Binder Design Against a Bacterial DnaA N-Terminal Domain: Worked Predictions

The target is the DnaA N-terminal domain-containing protein from Bacteria: MSSESSKGNNPVLWEKLLNELEDKLQLGLLDRLRRVAAYHFEGDILILEPGTDQDREYFKGKAINQTLRLFAEKVAKVEKVRID
The starting design, a 93-residue minibinder: SNNLTPEERRQQLNENTSIVIGAFIGSIHVLLKKAEAEGPTPEIARLLRELAELQRLLDVAKREPTDENRKKIVKARDELLEKVKGFRRRAAQ

In silico complex, binder last:
């Protein structure tokens, strides 16, 4: 399955993040990341436009947001995740 | 952040580990409850009990955030992760 996407600015790094989440069975994050409307890696910030309002609320949850940030830090040297 | 003492770095590692393992428990719980609703089996019940034990170990590690307790929950998480991956492979056949 291709996760290369015109949704964002770095498909290789995006796929690396998705693969790490899949390897650790972070399936709720994985499914919702696959359906974002857009993503952008800008400096040390990962910016997400969620696919639905329900996904937006999921990503904003404290534990989920910090988990995503920790995975993104590991894979991409991101320091912050911003949910648009 | 990069000015942390060695002790502060160990504390942050313990805290970050607990957060990630808590999220793992939540993810696996959803997966196993969905599988249980489709057809409960002794294997699903066993995995749910192991998940509950991992939660208990996490609660201990949060109360006493030592390197030993962190290593225990990481080991337990890794073992359960492999069991759930095996379960998923069998369920997909």
């Amino acid at each position: 399955m291709s996760s290369e996407s015109s949704k964002g600015n770095n498909p290789v790094l995006w796929e690396k993040l998705l693969n790490e989440l899949e390897d650790k069975l972070q399936l709720g994050l994985l499914d919702r990341l696959r359906r974002v409307a857009a993503y952008h890696f800008e400096g040390d910030i990962l910016i997400l436009e969620p696919g639905t309002d329900q996904d937006r609320e999921y990503f904003k949850g404290k534990a989920i947001n910090q988990t995503l940030r920790l995975f993104a830090e590991k894979v991409a040297k991101v320091e912050k995740v911003r949910i648009d | 952040s990069n000015n942390l003492t060695p002790e502060e770095r160990r504390q942050q590692l313990n805290e970050n580990t607990s957060i990630v393992i808590g999220a793992f428990i939540g993810s696996i719980h959803v997966l196993l409850k969905k599988a249980e609703a489709e057809g409960p089996t002794p294997e699903i019940a066993r995995l749910l009990r192991e998940l509950a034990e991992l939660q208990r170990l996490l609660d201990v590690a949060k109360r006493e955030p030592t390197d030993e307790n962190r290593k225990k929950i990481v080991k337990a998480r890794d073992e359960l992760l492999e069991k759930v991956k095996g379960f998923r492979r069998r369920a997909a056949q």
Every structure and every shift in binding described here is computed; none has been measured.

Serine 27 sits on the binder's first helix, where its side chain hydrogen-bonds to the backbone of target Leu25 and Leu27. The first variant carries the mutation serine 27 to asparagine, a larger side chain that is still polar. How does it compare with the incumbent, the best design so far, which for now is the starting design?

Prediction: the mutation is expected to reduce affinity, and the incumbent stays. Asn27 hydrogen-bonds to target Gln26 and to the backbone of target Gly28, and it packs against Gln26, but the bonds to the backbone of Leu25 and Leu27 are gone. A likely reason is that the bulkier amide cannot keep serine's original bonds, and the new ones do not make up for them.

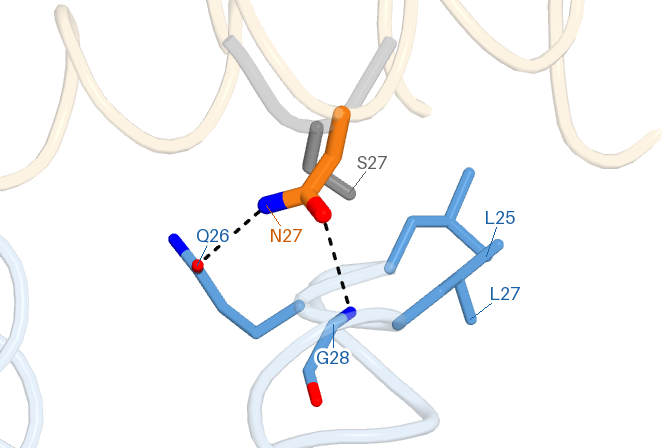
Close-up of serine 27 to asparagine on the binder, with the old side chain in gray, the new one in orange and target residues Leu25, Gln26, Leu27 and Gly28 in blue. Here and below, any dashes link polar atoms that lie close in one sampled model; a bond that most other predictions lack is treated as absent in the text.

Lysine 85 lies on the binder's third helix. It forms a salt bridge with target Asp23, hydrogen-bonds to that residue's backbone, and rests against target Leu25. The next variant has lysine 85 to glutamate, which swaps a positive charge for a negative one. What does that do?

Prediction: the mutation is predicted to be severely damaging, and the incumbent stays. The model no longer settles on a trustworthy placement, so no new contacts can be read. The probable cause is charge: a glutamate here would face target Asp23, and like charges repel.

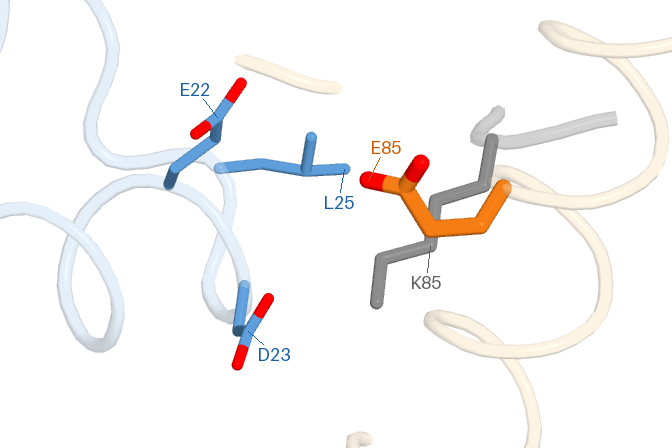
Close-up of lysine 85 to glutamate on the binder, with target residues Glu22, Asp23 and Leu25.

Leucine 31, further along the binder's first helix, makes only marginal contact with target Leu27. The variant has leucine 31 to glycine, which removes the side chain altogether. Does so slight a contact matter?

Prediction: the mutation is expected to reduce affinity by a wide margin, and the incumbent stays. Gly31 has no lasting contact with the target. Losing a greasy side chain probably contributes, but the original touch was so light that the contacts do not explain the size of the drop.

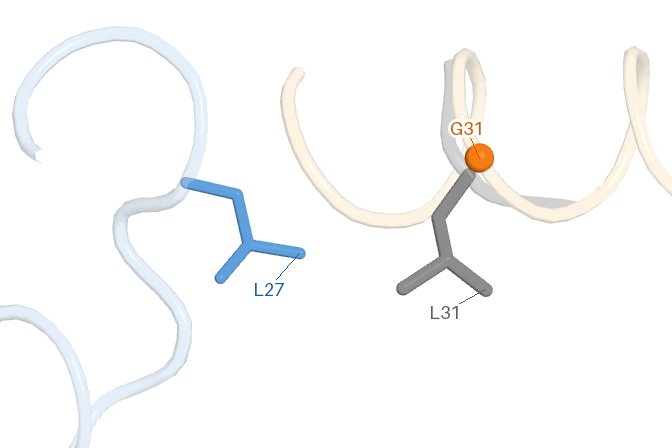
Close-up of leucine 31 to glycine on the binder, with target residue Leu27.

Arginine 88, on the binder's third helix, lays its long side chain against target Leu25. In this variant, arginine 88 to threonine puts a short, uncharged side chain there. Is the arginine replaceable?

Prediction: the mutation is predicted to be deleterious, and the design before it remains the incumbent. Thr88 holds no stable contact with the target. The likeliest explanation is size, since threonine is too short to cover Leu25 as arginine does.

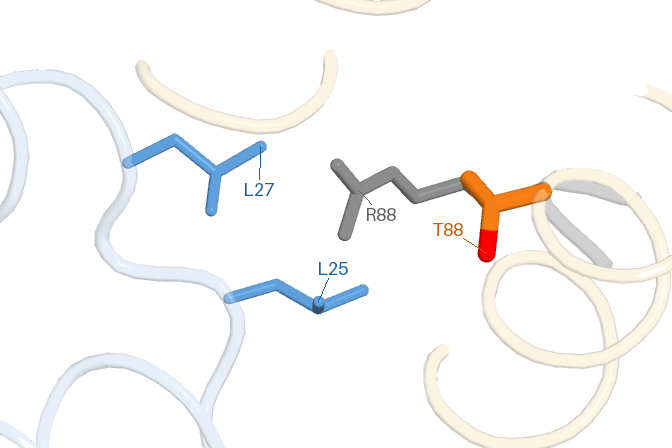
Close-up of arginine 88 to threonine on the binder, with target residues Leu25 and Leu27.

Phenylalanine 24 is on the binder's first helix and lightly brushes target Lys24 and Gln26. The mutation phenylalanine 24 to lysine trades an aromatic ring for a long, positively charged chain. What follows?

Prediction: the mutation is predicted to be highly damaging, so the incumbent is unchanged. The model gives no reliable placement for this variant, and its contacts cannot be described. One plausible reason is that a second positive charge is unwelcome beside target Lys24.

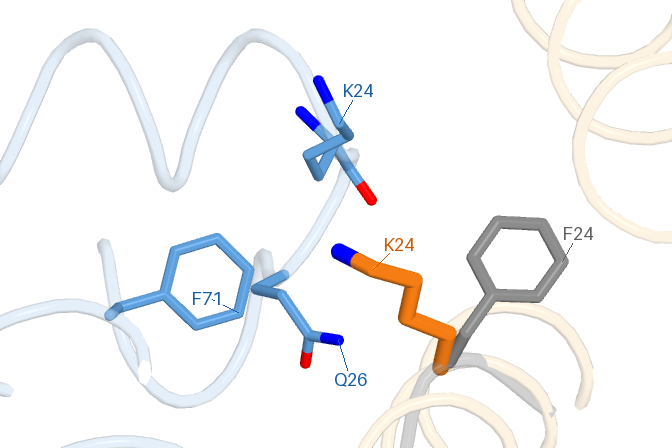
Close-up of phenylalanine 24 to lysine, the variant laid onto the earlier design's pose, with target residues Lys24, Gln26 and Phe71.

Valine 84, on the binder's third helix, packs against target Leu25. The variant has valine 84 to leucine, which is also greasy but one carbon larger. Does the extra bulk help cover Leu25?

Prediction: it is expected to reduce affinity sharply, and the incumbent stays. Leu84 still packs against target Leu25, but the neighboring binder Lys85 loses its own packing there. Leucine's different shape may disturb that neighbor, though the one lost contact is a thin explanation for so large a fall.

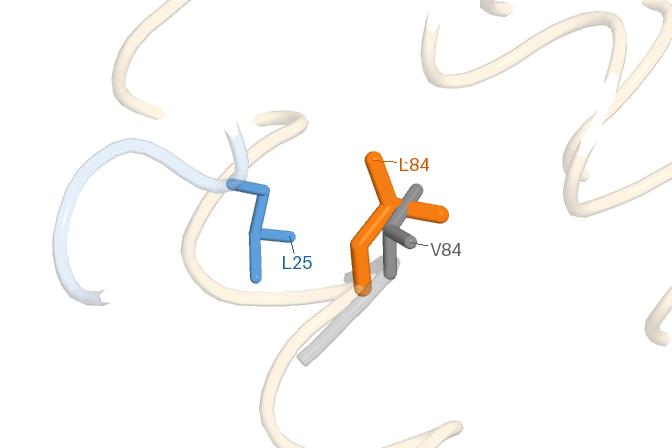
Close-up of valine 84 to leucine on the binder, with target residue Leu25.

Asparagine 16, near the start of the binder's first helix, packs against target Leu70. The mutation asparagine 16 to aspartate keeps nearly the same size and adds a negative charge. Does the charge register?

Prediction: the mutation is predicted to be neutral, and it is not carried forward. Asp16 still packs against target Leu70, although its charge now lies close to that of target Glu73. The preserved packing, from a side chain of similar size, probably accounts for the small effect.

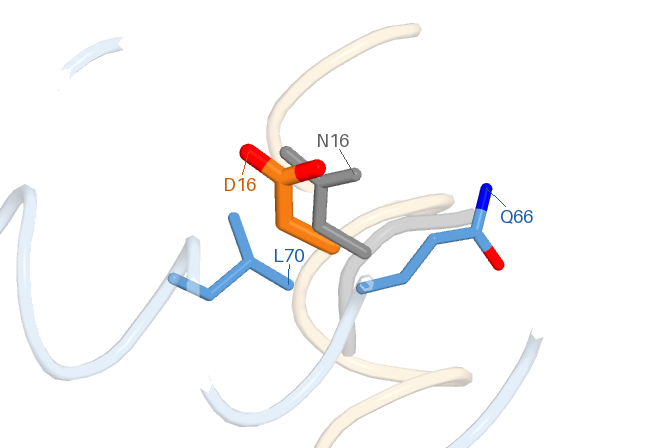
Close-up of asparagine 16 to aspartate on the binder, with target residues Gln66 and Leu70.

Back at serine 27, the incumbent still has the side chain bonded to the backbone of target Leu25 and Leu27. This variant has serine 27 to threonine, which keeps the hydroxyl and adds a methyl group. Can threonine stand in for serine?

Prediction: the mutation is predicted to be strongly deleterious, and the incumbent stays. Thr27 only grazes target Leu25, Gln26 and Leu27, and both backbone hydrogen bonds disappear. Their loss is the likely reason: a hydroxyl is of little use here if it no longer bonds to the target.

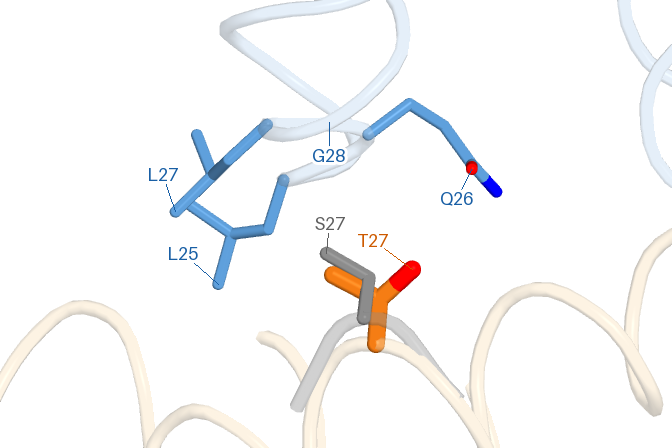
Close-up of serine 27 to threonine on the binder, with target residues Leu25, Gln26, Leu27 and Gly28.

Isoleucine 28, the next residue on the binder's first helix, packs against target Leu25. The mutation isoleucine 28 to threonine makes the side chain smaller and more polar. How much does Leu25 depend on it?

Prediction: affinity is expected to be reduced, and the incumbent stays. Thr28 keeps no lasting contact. Elsewhere on the binder, Ser27 loses its bond to the backbone of target Leu27 and Arg88 comes away from target Leu25, while Ile19 gains packing on target Leu70. The probable cause is that a small, partly polar side chain is a poor partner for a greasy leucine.

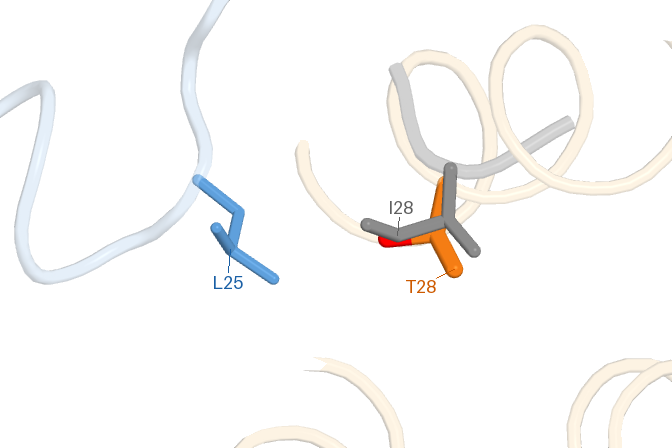
Close-up of isoleucine 28 to threonine on the binder, with target residue Leu25.

Isoleucine 19, on the binder's first helix, packs against target Gln66. In this variant, isoleucine 19 to leucine rearranges the same number of carbons. Does the shape of the side chain matter here?

Prediction: the mutation is predicted to be tolerated, with binding about the same, and the incumbent stays. Leu19 packs against target Lys62, Ala63 and Gln66. Around it, binder Glu15 forms a salt bridge with target Lys62, Leu31 packs against target Leu27, and Val20 moves its packing from target Leu70 to Thr67. Equal size and greasiness fit a neutral result, but the contacts do not explain why the added ones bring no gain.

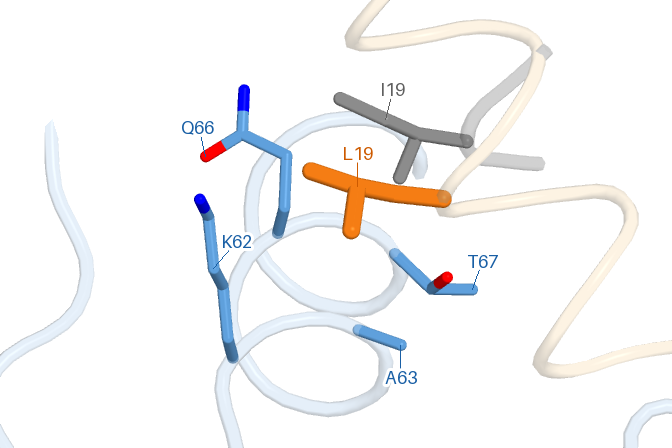
Close-up of isoleucine 19 to leucine on the binder, with target residues Lys62, Ala63, Gln66 and Thr67.

Phenylalanine 24 comes up again, still lightly touching target Lys24 and Gln26. This time the variant has phenylalanine 24 to glutamate, whose negative charge is opposite to that of target Lys24. Is that a better match?

Prediction: the mutation is predicted to be damaging, though less so than lysine at this position, and the incumbent stays. Glu24 does pack against target Lys24. Meanwhile binder Ser27 gives up its bonds to the backbone of target Leu25 and Leu27 for one to Gln26, Ile28 loses its packing on Leu25, and Ile19 gains packing on Leu70. Losing the greasy aromatic ring, which both variants share, probably costs more than the favorable charge returns.

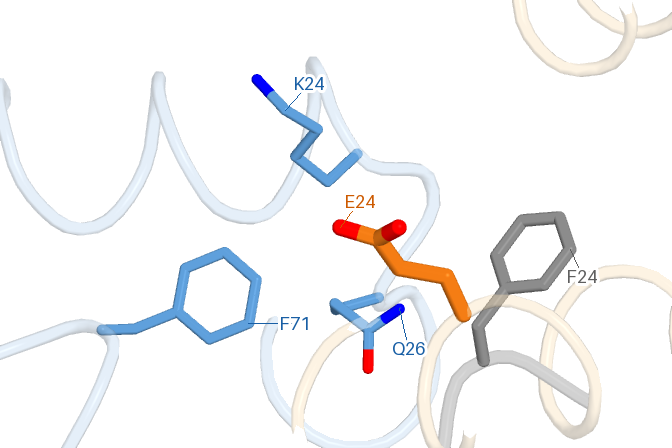
Close-up of phenylalanine 24 to glutamate on the binder, with target residues Lys24, Gln26 and Phe71.

At binder position 84, valine still packs against target Leu25. The mutation valine 84 to tyrosine brings in a large aromatic ring with a polar tip. Is there room for it?

Prediction: the mutation is expected to reduce affinity by a large amount, and the incumbent stays. No dependable placement emerges, so there are no contacts to compare. Size is the natural suspect, since tyrosine is far bulkier than valine.

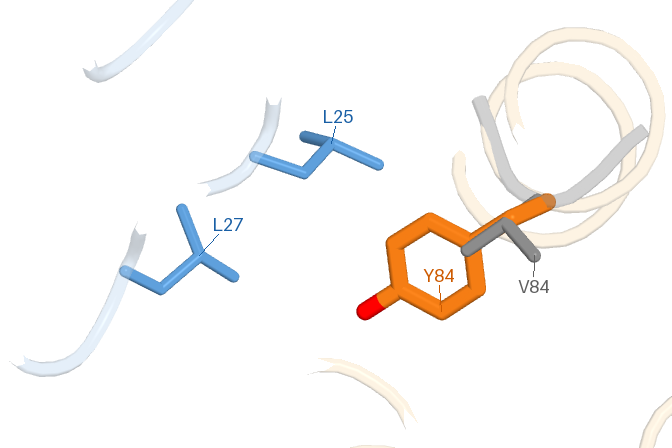
Close-up of valine 84 to tyrosine, the variant laid onto the earlier design's pose, with target residues Leu25 and Leu27.

Arginine 88 again packs against target Leu25. Here the variant has arginine 88 to glutamine, which is longer than threonine but shorter than arginine and uncharged. Is that length enough?

Prediction: the mutation is predicted to be deleterious, and the incumbent stays. Gln88 just grazes target Leu25. As with threonine, the likely reason is that the shorter side chain gives up most of arginine's packing.

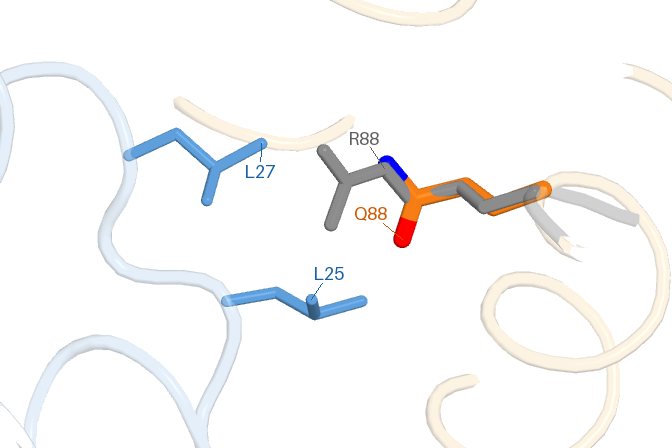
Close-up of arginine 88 to glutamine on the binder, with target residues Leu25 and Leu27.

Leucine 81, on the binder's third helix, packs against target Lys24 and Leu25. The mutation leucine 81 to isoleucine keeps the size and greasiness and changes only the branching. Can so small a change be felt?

Prediction: the mutation is predicted to be advantageous, and this variant becomes the incumbent. Ile81 packs against the same two target residues. The differences lie elsewhere on the binder: Phe24 now packs against target Leu25, the backbone of Val20 hydrogen-bonds to target Gln26 while its packing on Leu70 is lost, and Ser27 bonds to the backbone of target Gly28 instead of Leu25 and Leu27. A slightly different fit at position 81 may let the first helix settle better, but its own contacts do not show why.

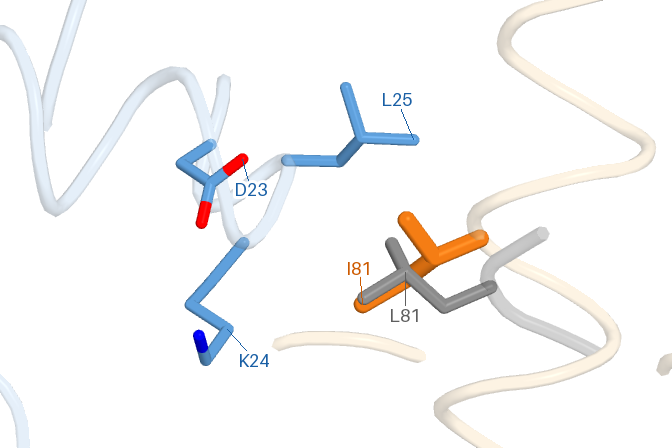
Close-up of leucine 81 to isoleucine on the binder, with target residues Asp23, Lys24 and Leu25.

In the new incumbent, binder Ser27 hydrogen-bonds to the backbone of target Gly28. The next variant has serine 27 to tyrosine, which puts a large aromatic side chain where a very small one sits. What is the result?

Prediction: the mutation is predicted to be very damaging, and the isoleucine 81 design remains the incumbent. The model finds no convincing placement. Tyrosine's bulk is the probable problem at a position that lies close to the target's backbone.

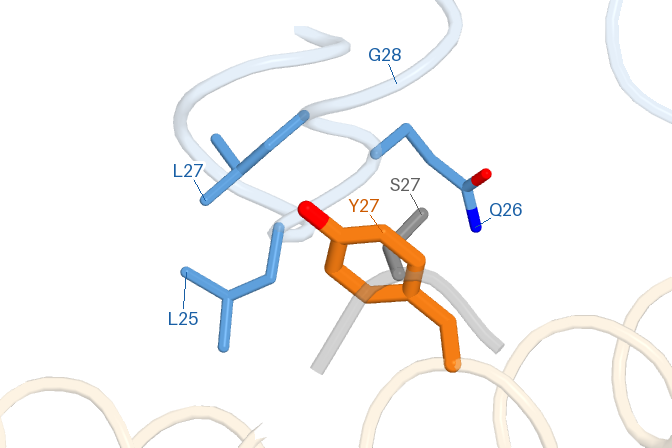
Close-up of serine 27 to tyrosine on the binder, with target residues Leu25, Gln26, Leu27 and Gly28.

Valine 20, on the binder's first helix, packs against target Phe71, and its backbone hydrogen-bonds to target Gln26. The mutation valine 20 to methionine gives a longer, more flexible greasy side chain. Does longer reach pay?

Prediction: the mutation is expected to reduce affinity substantially, and the incumbent stays. Met20 keeps the backbone bond to Gln26 and packs against target Thr67, Leu70 and Phe71, yet binder Ser27 loses its bond to the backbone of Gly28. The longer side chain may shift the helix away from that bond, but the contacts alone do not account for so steep a decline.

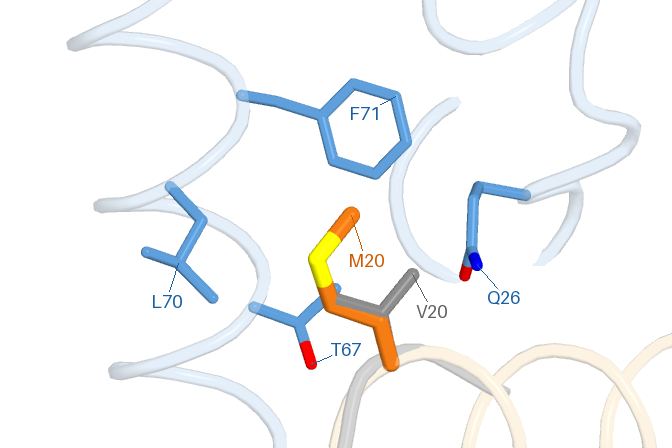
Close-up of valine 20 to methionine on the binder, with target residues Gln26, Thr67, Leu70 and Phe71.

Valine 84 of the incumbent still packs against target Leu25. The variant has valine 84 to isoleucine, which is the same size as leucine but, like valine, branches right next to the backbone. Does that distinction count?

Prediction: the mutation is predicted to be neutral, and the incumbent stays. Ile84 packs against target Leu25 as valine does, and binder Ser27 gains packing on target Leu27. The branching shared with valine may be why isoleucine is accepted where leucine is not, although the two were tried in different incumbents.

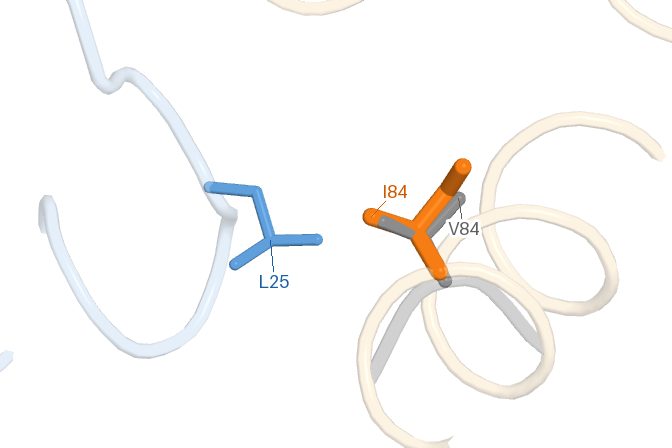
Close-up of valine 84 to isoleucine on the binder, with target residue Leu25.

Serine 27 still bonds to the backbone of target Gly28. This variant has serine 27 to aspartate, which is close to asparagine in size but negatively charged. Does it behave as asparagine does?

Prediction: the mutation is predicted to be beneficial, and this variant becomes the incumbent. Asp27 hydrogen-bonds to the backbone of both target Leu27 and Gly28 and packs against Leu27, while binder Ala23 loses its packing on target Thr67. The negative charge plausibly strengthens the bonds to the backbone and sets aspartate apart from asparagine, with the caution that asparagine was tried before isoleucine 81 was in place.

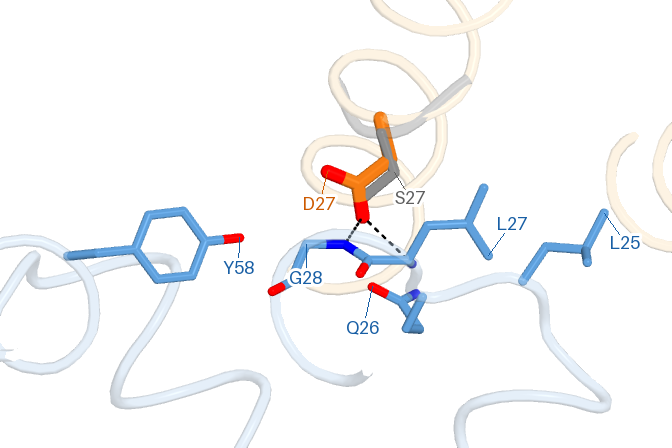
Close-up of serine 27 to aspartate on the binder, with target residues Leu25, Gln26, Leu27, Gly28 and Tyr58.

Asparagine 16 now hydrogen-bonds to target Gln66 as well as packing against target Leu70. The mutation asparagine 16 to aspartate is tried once more, in this new setting. Does the added bond make the position more sensitive?

Prediction: the mutation is predicted to be neutral again, and the incumbent stays. Asp16 loses the bond to Gln66 and keeps its packing on Leu70. That packing is common to both settings, so it is probably the part that counts, with the hydrogen bond adding little.

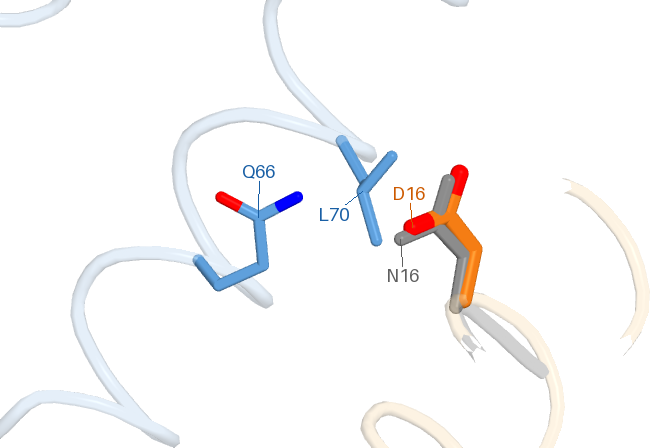
Close-up of asparagine 16 to aspartate on the binder, with target residues Gln66 and Leu70.

The best design overall is therefore the one with isoleucine 81 and aspartate 27, and it is predicted to bind far better than the starting design.
Its sequence: SNNLTPEERRQQLNENTSIVIGAFIGDIHVLLKKAEAEGPTPEIARLLRELAELQRLLDVAKREPTDENRKKIVKARDELIEKVKGFRRRAAQ

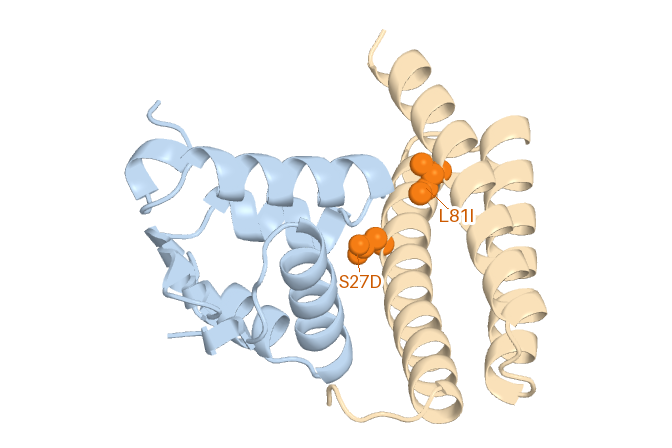
The whole final complex, with the target in pale blue, the binder in pale orange and the side chains that differ from the starting design as orange spheres.

What does this target want from a binder? The predictions favor a greasy cover over target Leu25, held in place by polar contacts on either side. On the binder's third helix, position 81 favors isoleucine over leucine. Position 84 favors a compact side chain branched next to the backbone, such as valine or isoleucine, and leucine and tyrosine are best avoided. Position 85 calls for a positive charge to pair with target Asp23, and a negative one there is predicted to be very costly. Position 88 favors the long arginine, as both shorter replacements lose packing.

On the first helix, position 27 meets the target's backbone around Leu27 and Gly28. Aspartate is the favored choice and serine is workable, while asparagine, threonine and tyrosine all fare worse. Position 28 needs a greasy side chain against Leu25. Position 24 favors an aromatic ring, and a charge of either sign is predicted to hurt. Position 20 favors valine over the longer methionine, and position 31 should keep its leucine rather than become glycine. Positions 16 and 19 are more forgiving: asparagine or aspartate serves at the first, isoleucine or leucine at the second.

Two cautions apply. Extra contacts did not reliably bring better predicted binding, as the methionine at position 20 shows. And several positions were tested in only one incumbent, with one replacement, so those preferences are expected tendencies, not settled rules.